# Redesigning a minibinder for phosphoglycerate kinase

Our target is a bacterial protein annotated as phosphoglycerate kinase.

Target sequence: MKLWLLRHAPVVLAPGLCYGASDVPADSSLTRKAAKAFAPLLSEGTPVWVSGLLRAQQLAGALQAERPDLRAARIDLRLNEMDFGQWELHAWASIPRSAFDDWIADFAHHRFGGAESTQQLLYRVAAALADLRPATSSEVVWVTHAGVIRAVRHVVESGSPHIREASEWPKEAPEPGGWTSVDL

Starting binder: MPNWIKESLEEIETTDDKKILADYFDKDAKFLKNNRKYLEEMKKNPDFRKLLERYEKGEIEEVSDEEIEKLKEVLKIMLKYYKEFLEDFVENQ

This is the structural model for those sequences.
Amino acid sequence: MKLWLLRHAPVVLAPGLCYGASDVPADSSLTRKAAKAFAPLLSEGTPVWVSGLLRAQQLAGALQAERPDLRAARIDLRLNEMDFGQWELHAWASIPRSAFDDWIADFAHHRFGGAESTQQLLYRVAAALADLRPATSSEVVWVTHAGVIRAVRHVVESGSPHIREASEWPKEAPEPGGWTSVDL
Amino acid sequence: MPNWIKESLEEIETTDDKKILADYFDKDAKFLKNNRKYLEEMKKNPDFRKLLERYEKGEIEEVSDEEIEKLKEVLKIMLKYYKEFLEDFVENQ
Repeated sequence: MKLWLLRHAPVVLAPGLCYGASDVPADSSLTRKAAKAFAPLLSEGTPVWVSGLLRAQQLAGALQAERPDLRAARIDLRLNEMDFGQWELHAWASIPRSAFDDWIADFAHHRFGGAESTQQLLYRVAAALADLRPATSSEVVWVTHAGVIRAVRHVVESGSPHIREASEWPKEAPEPGGWTSVDL
Repeated sequence: MPNWIKESLEEIETTDDKKILADYFDKDAKFLKNNRKYLEEMKKNPDFRKLLERYEKGEIEEVSDEEIEKLKEVLKIMLKYYKEFLEDFVENQ
């Protein structure tokens, strides 16, 4: 089974702000551009799952406008971006070194900003992957975020939802409004 | 990028205070010890290996005046790896 991983278009927010769980919108024009670029790649009636966050919902909606044959998108909150807790809507520039040092010292279990750990993100993404039905669909689309895409890559490439240290975290994700795929 | 990255690079470049440089080495060594990929890459640098030995003996503040420039160059590389790790969170969330 091919899993398409779509990253939402660039957000409408001041540059340099931290956002994960914050429900910020994406640029409407760049969202339509991303949907137009991606739409021709899909087989007829391909299932779509989407994050509960507005910026992802906008892209799923634009994609369905391009492809009316697609099934209604399944909203799955496990596809939401990592929750950065107290750092949400703060400038990355203002986050003290100690916050990052604490995260790296216990990368799996430390909750950056106090809300969600990397291991919690990996577990919810692995659970969503386990719910996919390869026997009934050859393709599925997830409309999601860079952190989820990296989590999928970790689970698929390592064969495990477990992580020990920061150097295991995948570095690459598509540009905003871009995509990648994995074979399941 | 967090402001402390740029501020740290600037301080490392301009200071000759061995205690300040040793404190940076302590923080950056802890980052590397929690990131074995970067630690193994840094171990290819012979100046880093010598400084790491001093650090493990509790002697990193005892670098000679002659060694200060090597310590600064090593610190800049260590901090560059930390910046590289953070890049995905700051620029690609």

Every structure here is predicted, and every verdict on binding is computed from those structures rather than measured.

## Trial 1: Glu91 to Met and Asn92 to Asp

We begin near the binder's C terminus. Glu91, in helix 5, has no steady target contact, while Asn92, in the tail, rests against the target's Arg150. The pair of replacements is computed to bind more tightly, and this becomes our working design.

Met91 now lies against the target's Trp92, and Asp92 forms salt bridges with its Arg7 and Arg150. A hydrophobic chain beside an aromatic ring and an acid between arginines both make sense, so either may be responsible.

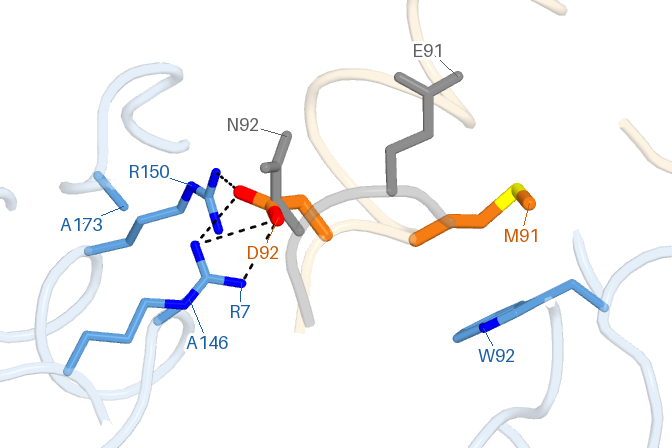
Glu91 to Met and Asn92 to Asp, with old side chains gray, new ones orange, and target residues, including Arg7, Trp92 and Arg150, blue. Only one of the repeated predictions is pictured each time, with dashes for its possible hydrogen bonds; only those that persist from model to model count as bonds in the text.

## Trial 2: Pro2 to Ser and Asn34 to Met

The binder's Pro2, in the opening loop, touches the target's Phe100, and Asn34, in helix 2, touches the target's Ile104. Predicted binding after these replacements is far worse than the working design's.

Ser2 only grazes the target's Ala93, and Met34 shifts to its Ala105. Giving up contact with large hydrophobic side chains may be the cost.

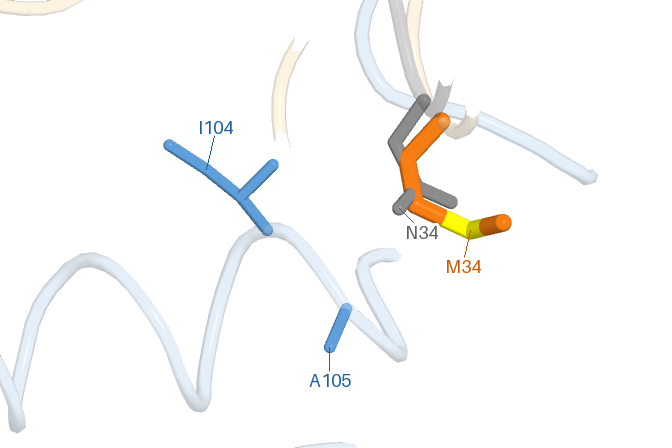
Asn34 to Met, beside the target's Ile104 and Ala105.

## Trial 3: Asp92 to Gln

Back in the tail, our Asp92 pairs with the target's Arg7 and Arg150. Glutamine keeps predicted affinity about level with the working design, so aspartate stays.

Gln92 loses the salt bridges but still touches and hydrogen-bonds to Arg150. Apparently a neutral polar residue can serve here.

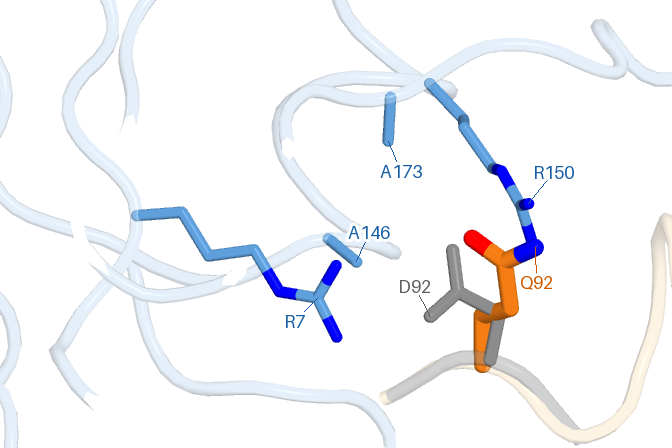
Asp92 to Gln, near the target's Arg7 and Arg150.

## Trial 4: Tyr82 to Phe and Met91 to His

Tyr82, in the binder's helix 5, nestles against the target's Arg97, Phe100 and Ile104 and hydrogen-bonds to the side chain and backbone of its Asp101. Our Met91 touches the target's Trp92. The computed result is much weaker binding.

Phe82 keeps the packing but has no hydroxyl to offer Asp101, while His91 leaves Trp92 and only brushes the target's Arg7. Either loss could explain the drop.

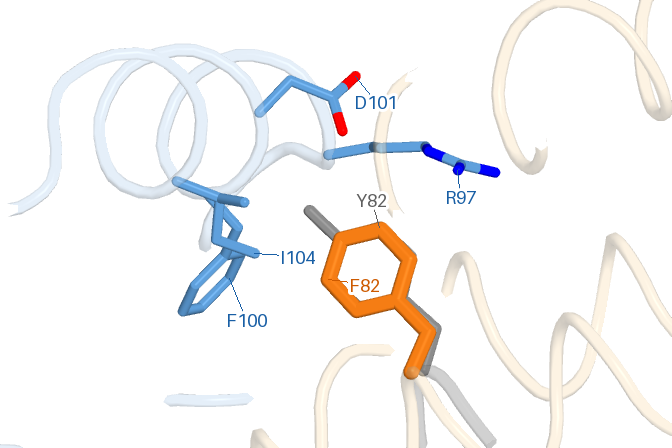
Tyr82 to Phe, among the target's Arg97, Phe100, Asp101 and Ile104.

## Trial 5: Arg36 to Pro and Val90 to Leu

The binder's Arg36, in helix 3, forms a salt bridge with the target's Glu165, and Val90, in helix 5, meets the target's Trp92 and Trp103. Modelled binding is on par with the working design, which we keep.

Pro36 simply leans on Glu165, and Leu90 reaches the target's Trp103, Ile104 and Phe107. Both replacements may be tolerated, or their effects may cancel.

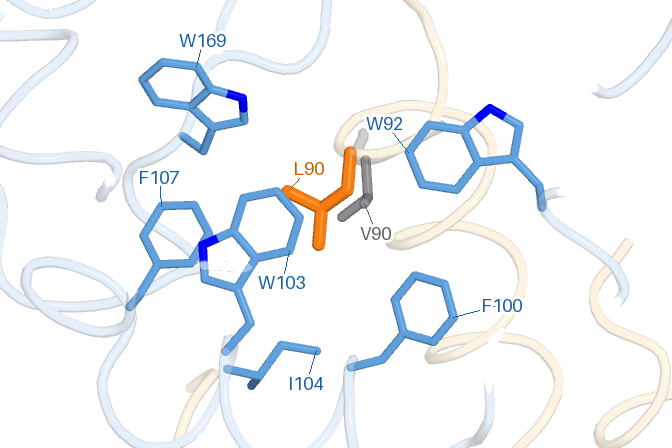
Val90 to Leu, with target residues including Trp92, Trp103, Ile104 and Phe107.

## Trial 6: Arg36 to Gln and Gln93 to Val

Again we replace Arg36, partner of the target's Glu165. The binder's last residue, Gln93, hydrogen-bonds to the target backbone at Leu17 and Tyr19 and touches its Cys18, Tyr19 and Trp92. Expected affinity stays at baseline, and neither replacement is kept.

Gln36 bonds to Glu165 through its own backbone. Val93 does likewise with the target's Arg7 and Tyr19, and sits against Tyr19 and Phe84. These contacts may offset those lost.

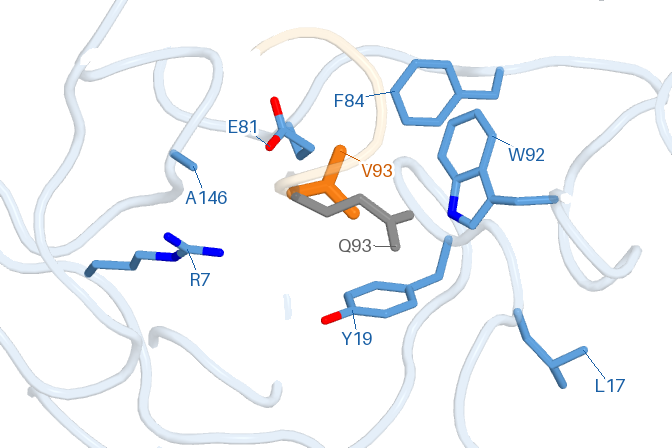
Gln93 to Val, near the target's Arg7, Leu17, Tyr19 and Phe84.

## Trial 7: Pro2 to Ala and Tyr82 to Gln

Both binder residues touch the target's Phe100, and Tyr82 also engages its Arg97, Asp101 and Ile104. For this pair, the calculation gives far weaker binding.

Ala2 scarcely reaches the target's Ala93, and Gln82 makes only a hydrogen bond to Arg97. Removing both rings probably leaves this hydrophobic surface poorly covered.

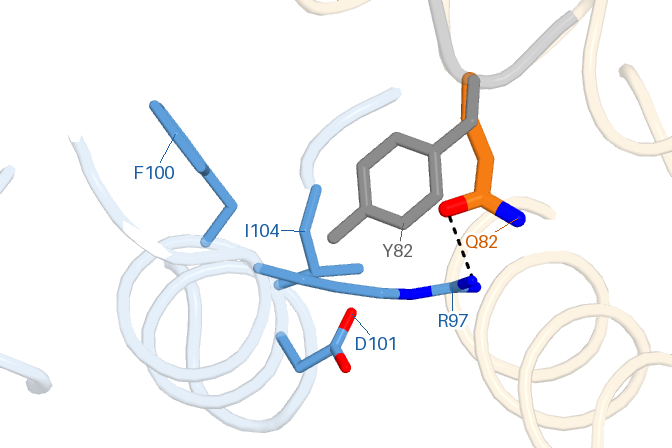
Tyr82 to Gln, facing the target's Arg97, Phe100, Asp101 and Ile104.

## Trial 8: Asp28 to Asn and Met78 to Glu

The binder's Asp28, in helix 2, forms a salt bridge with the target's Arg97. Met78, in helix 5, makes no lasting target contact. Predicted binding is better than the working design's, so we carry both replacements forward.

Asn28 holds Arg97 by a hydrogen bond, Glu78 has no steady partner on the target, and our Asn34 regains contact with the target's Ala105. These contacts don't clearly explain the gain.

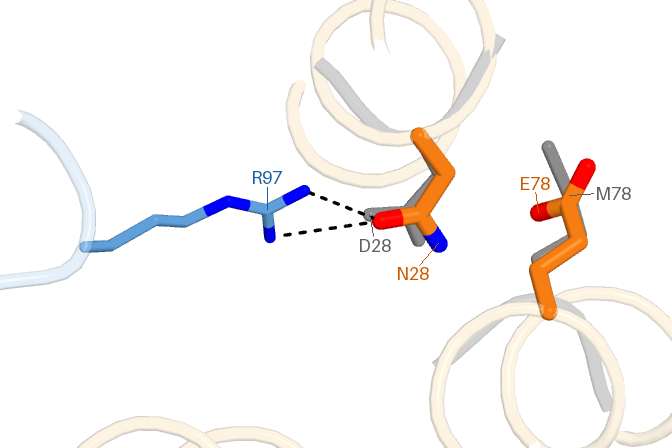
Asp28 to Asn and Met78 to Glu, with the target's Arg97.

## Trial 9: Asp16 to Asn

Asp16 sits in a binder loop without steady target contact. The replacement leaves predicted affinity about where it was, and we keep aspartate. Asn16 finds no partner either, suggesting that this charge matters little.

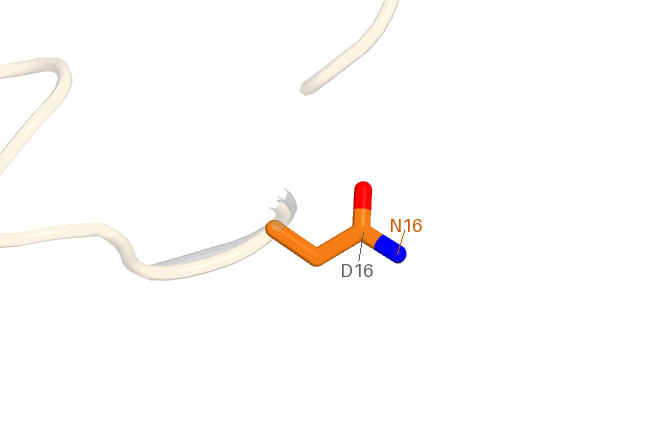
Asp16 to Asn, with no target residue close enough to draw.

## Trial 10: Tyr55 to Trp

Tyr55, in the binder's helix 4, is also off the interface. Computed binding is essentially unaltered, so tyrosine stays. Trp55 remains out of contact, and although our Phe89 picks up the target's Trp169, no benefit is apparent.

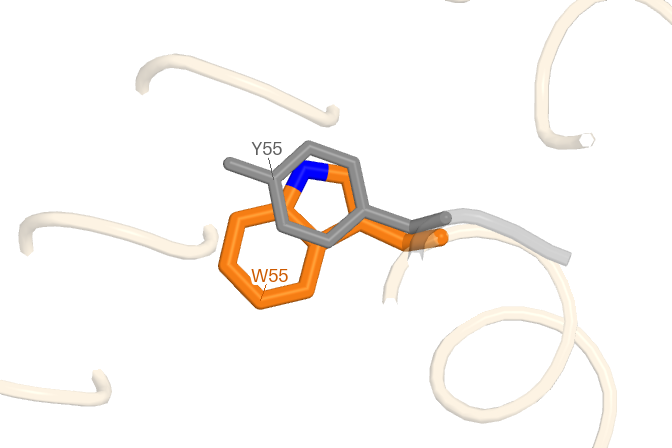
Tyr55 to Trp, with no target residue nearby.

## Trial 11: Pro2 to Arg and Phe89 to Leu

In the working design, Pro2 now only skims the target's Trp92 and Ala93, while Phe89, in helix 5, rests on the target's Lys171. Modelled binding after these replacements is far worse.

Leu89 contacts the target's Trp103, Phe107 and Trp169. Arg2 hardly touches Ala93, our neighbouring Asn3 loses its hydrogen bonds to that residue, and our Asp92 loses its backbone bond to the target's Arg150. Proline's rigidity may position the N terminus, but we cannot separate the two replacements.

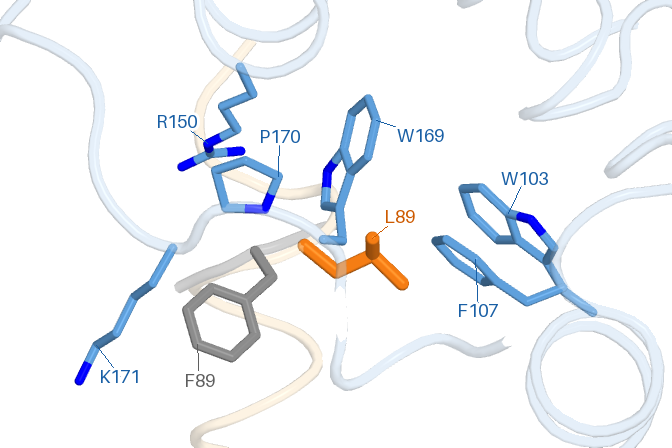
Phe89 to Leu, near the target's Trp103, Phe107, Trp169 and Lys171.

## Trial 12: Lys27 to Arg

The binder's Lys27, in helix 2, lies along the target's Arg97 and hydrogen-bonds to it through the binder backbone. Arginine holds expected affinity at baseline and is not adopted.

Arg27 keeps the packing, lacks that bond and brings its positive charge near Arg97. Perhaps the packing matters most.

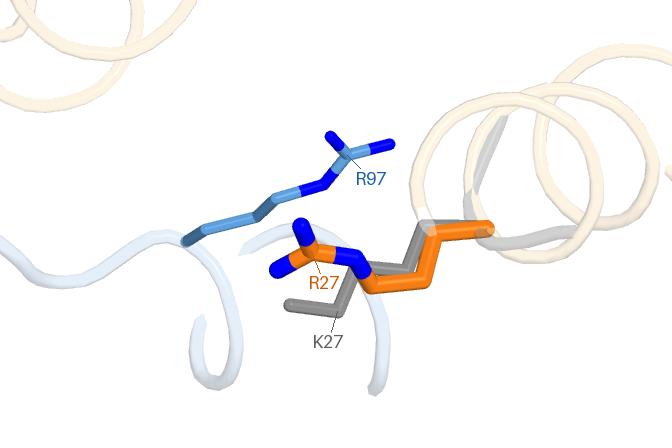
Lys27 to Arg, alongside the target's Arg97.

## Trial 13: Tyr82 to Leu

Now our Tyr82 changes alone, starting from its contacts with the target's Arg97, Phe100, Asp101 and Ile104. Leucine is computed to bind more weakly.

Leu82 makes only glancing contact with Arg97 and Ile104, and the hydrogen bonds to Asp101 disappear. Hydrophobicity alone seems insufficient: this site probably favors tyrosine's combination of reach, flat ring and hydroxyl.

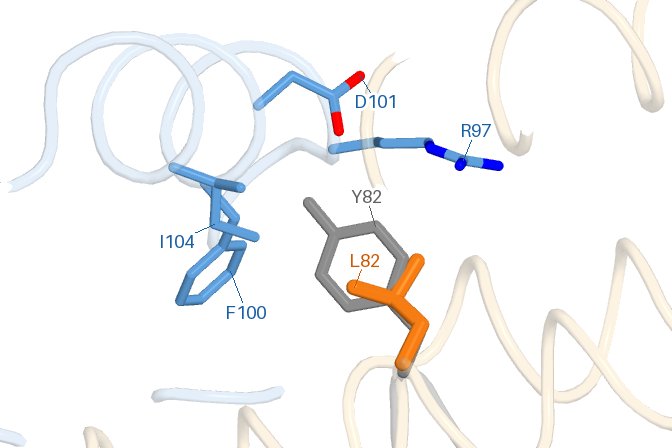
Tyr82 to Leu, opposite the target's Arg97, Phe100, Asp101 and Ile104.

## Trial 14: Asp88 to Asn

Asp88, in the binder's helix 5, touches the target's Lys171 and uses its backbone to bond to the target's Arg150. Predicted binding with asparagine roughly matches the working design's, so aspartate remains.

Asn88 loses Lys171 but preserves the backbone bond, which suggests that the charge is dispensable.

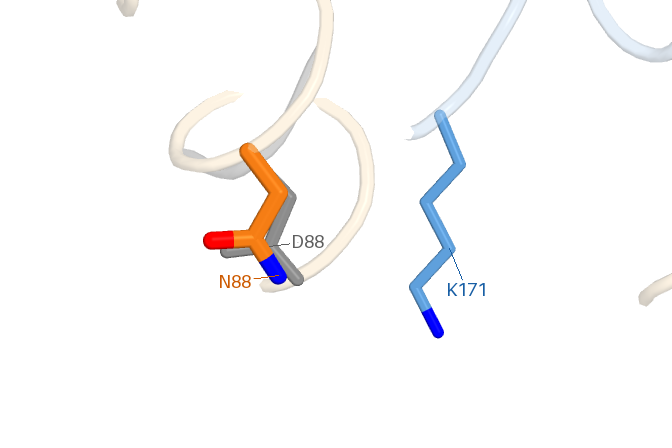
Asp88 to Asn, beside the target's Lys171.

## Trial 15: Asp92 to Glu

Here we lengthen the binder acid that bridges the target's Arg7 and Arg150. Modelled affinity stays near baseline, and we retain Asp92.

Glu92 keeps the salt bridge to Arg7 and merely rests against Arg150. As with glutamine, this site appears to accept different polar arrangements.

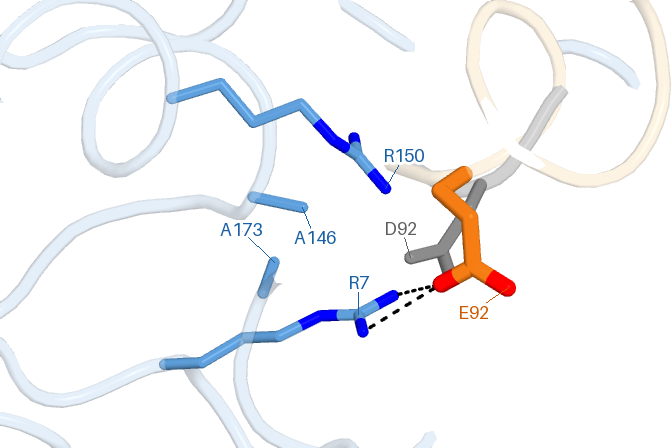
Asp92 to Glu, near the target's Arg7 and Arg150.

## Trial 16: Met91 to Ser

Our Met91 lies against the target's Trp92. With serine, the prediction is weaker binding.

Ser91 has no steady target contact. Nearby, our Val90 loses the target's Trp103, and our Phe89 moves from the target's Lys171 to Trp103 and Trp169. Serine is probably too short and polar to cover Trp92, which glutamate and histidine also missed.

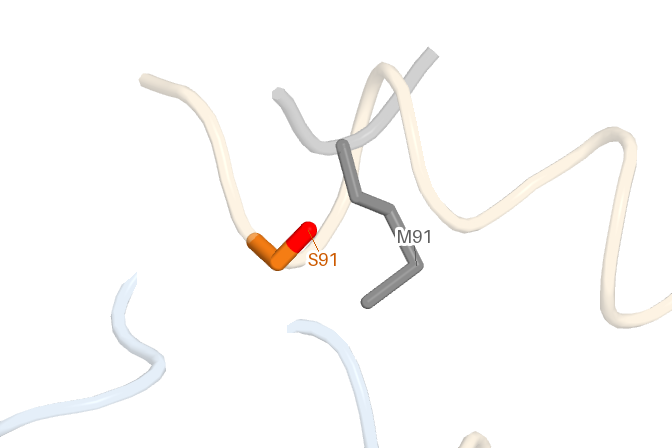
Met91 to Ser, with the old binder laid onto the new pose and no target residue close enough to draw.

## Trial 17: Phe89 to Thr

The binder's Phe89 rests on the target's Lys171, and threonine is much smaller. Relative to the working design, this replacement raises predicted affinity, and we keep it.

Thr89 still touches Lys171. Our Val90 trades the target's Trp92 for Phe107, and our Gln93 gains a backbone hydrogen bond to the target's Tyr19. Less bulk may let the end of the helix settle more comfortably.

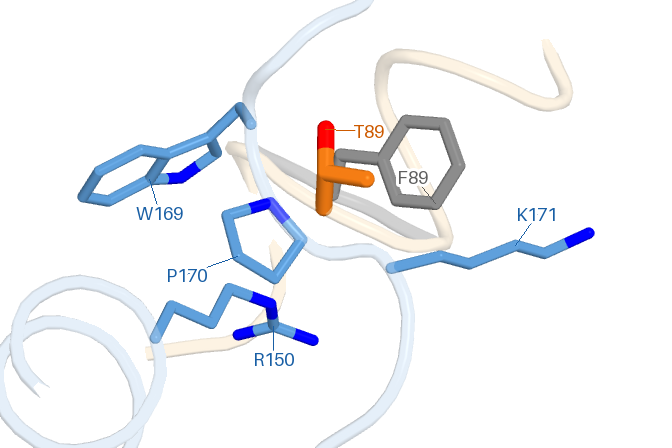
Phe89 to Thr, near the target's Arg150, Trp169, Pro170 and Lys171.

## What this target wants from a binder

The best design carries Asp28 to Asn, Met78 to Glu, Phe89 to Thr, Glu91 to Met and Asn92 to Asp. It is predicted to bind far better than the start, with a confidently modelled interface.

Final binder: MPNWIKESLEEIETTDDKKILADYFDKNAKFLKNNRKYLEEMKKNPDFRKLLERYEKGEIEEVSDEEIEKLKEVLKIELKYYKEFLEDTVMDQ

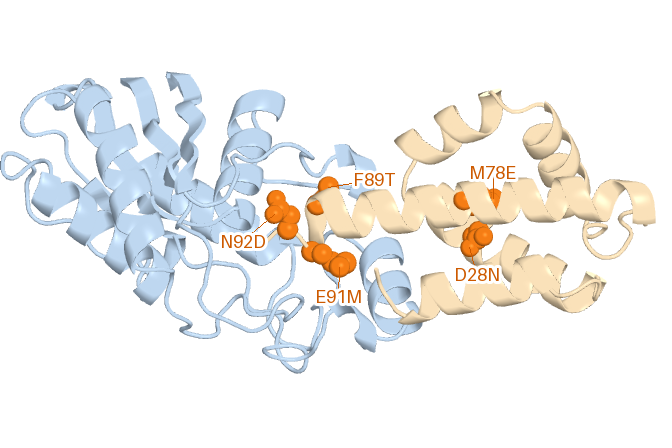
The final complex, with the target pale blue, the binder pale orange and the replaced side chains as orange spheres.

The predictions favor an interface built around the binder's helix 5 and tail. They prefer tyrosine at 82, combining packing with hydrogen bonds to the target's Asp101, and methionine at 91, against the target's Trp92. Between these, the binder's Phe85, Leu86 and Val90 cover the target's hydrophobic Phe100, Trp103, Ile104 and Phe107. At binder position 89, small threonine beats phenylalanine. At 92, facing the target's arginines, aspartate, glutamate and glutamine fare about equally.

Elsewhere on the binder, Asn3 bonds to the target's backbone at Ala93, and Trp4, Lys27 and Asn28 gather around the target's Arg97. Asn28 and Glu78 are favored as a pair, with their separate contributions unknown.

The predictions argue against exchanging the binder's Tyr82 for a smaller residue or its Met91 for a short polar one. Keeping its Pro2 is also prudent: every design without it fares far worse, though each carries a second replacement.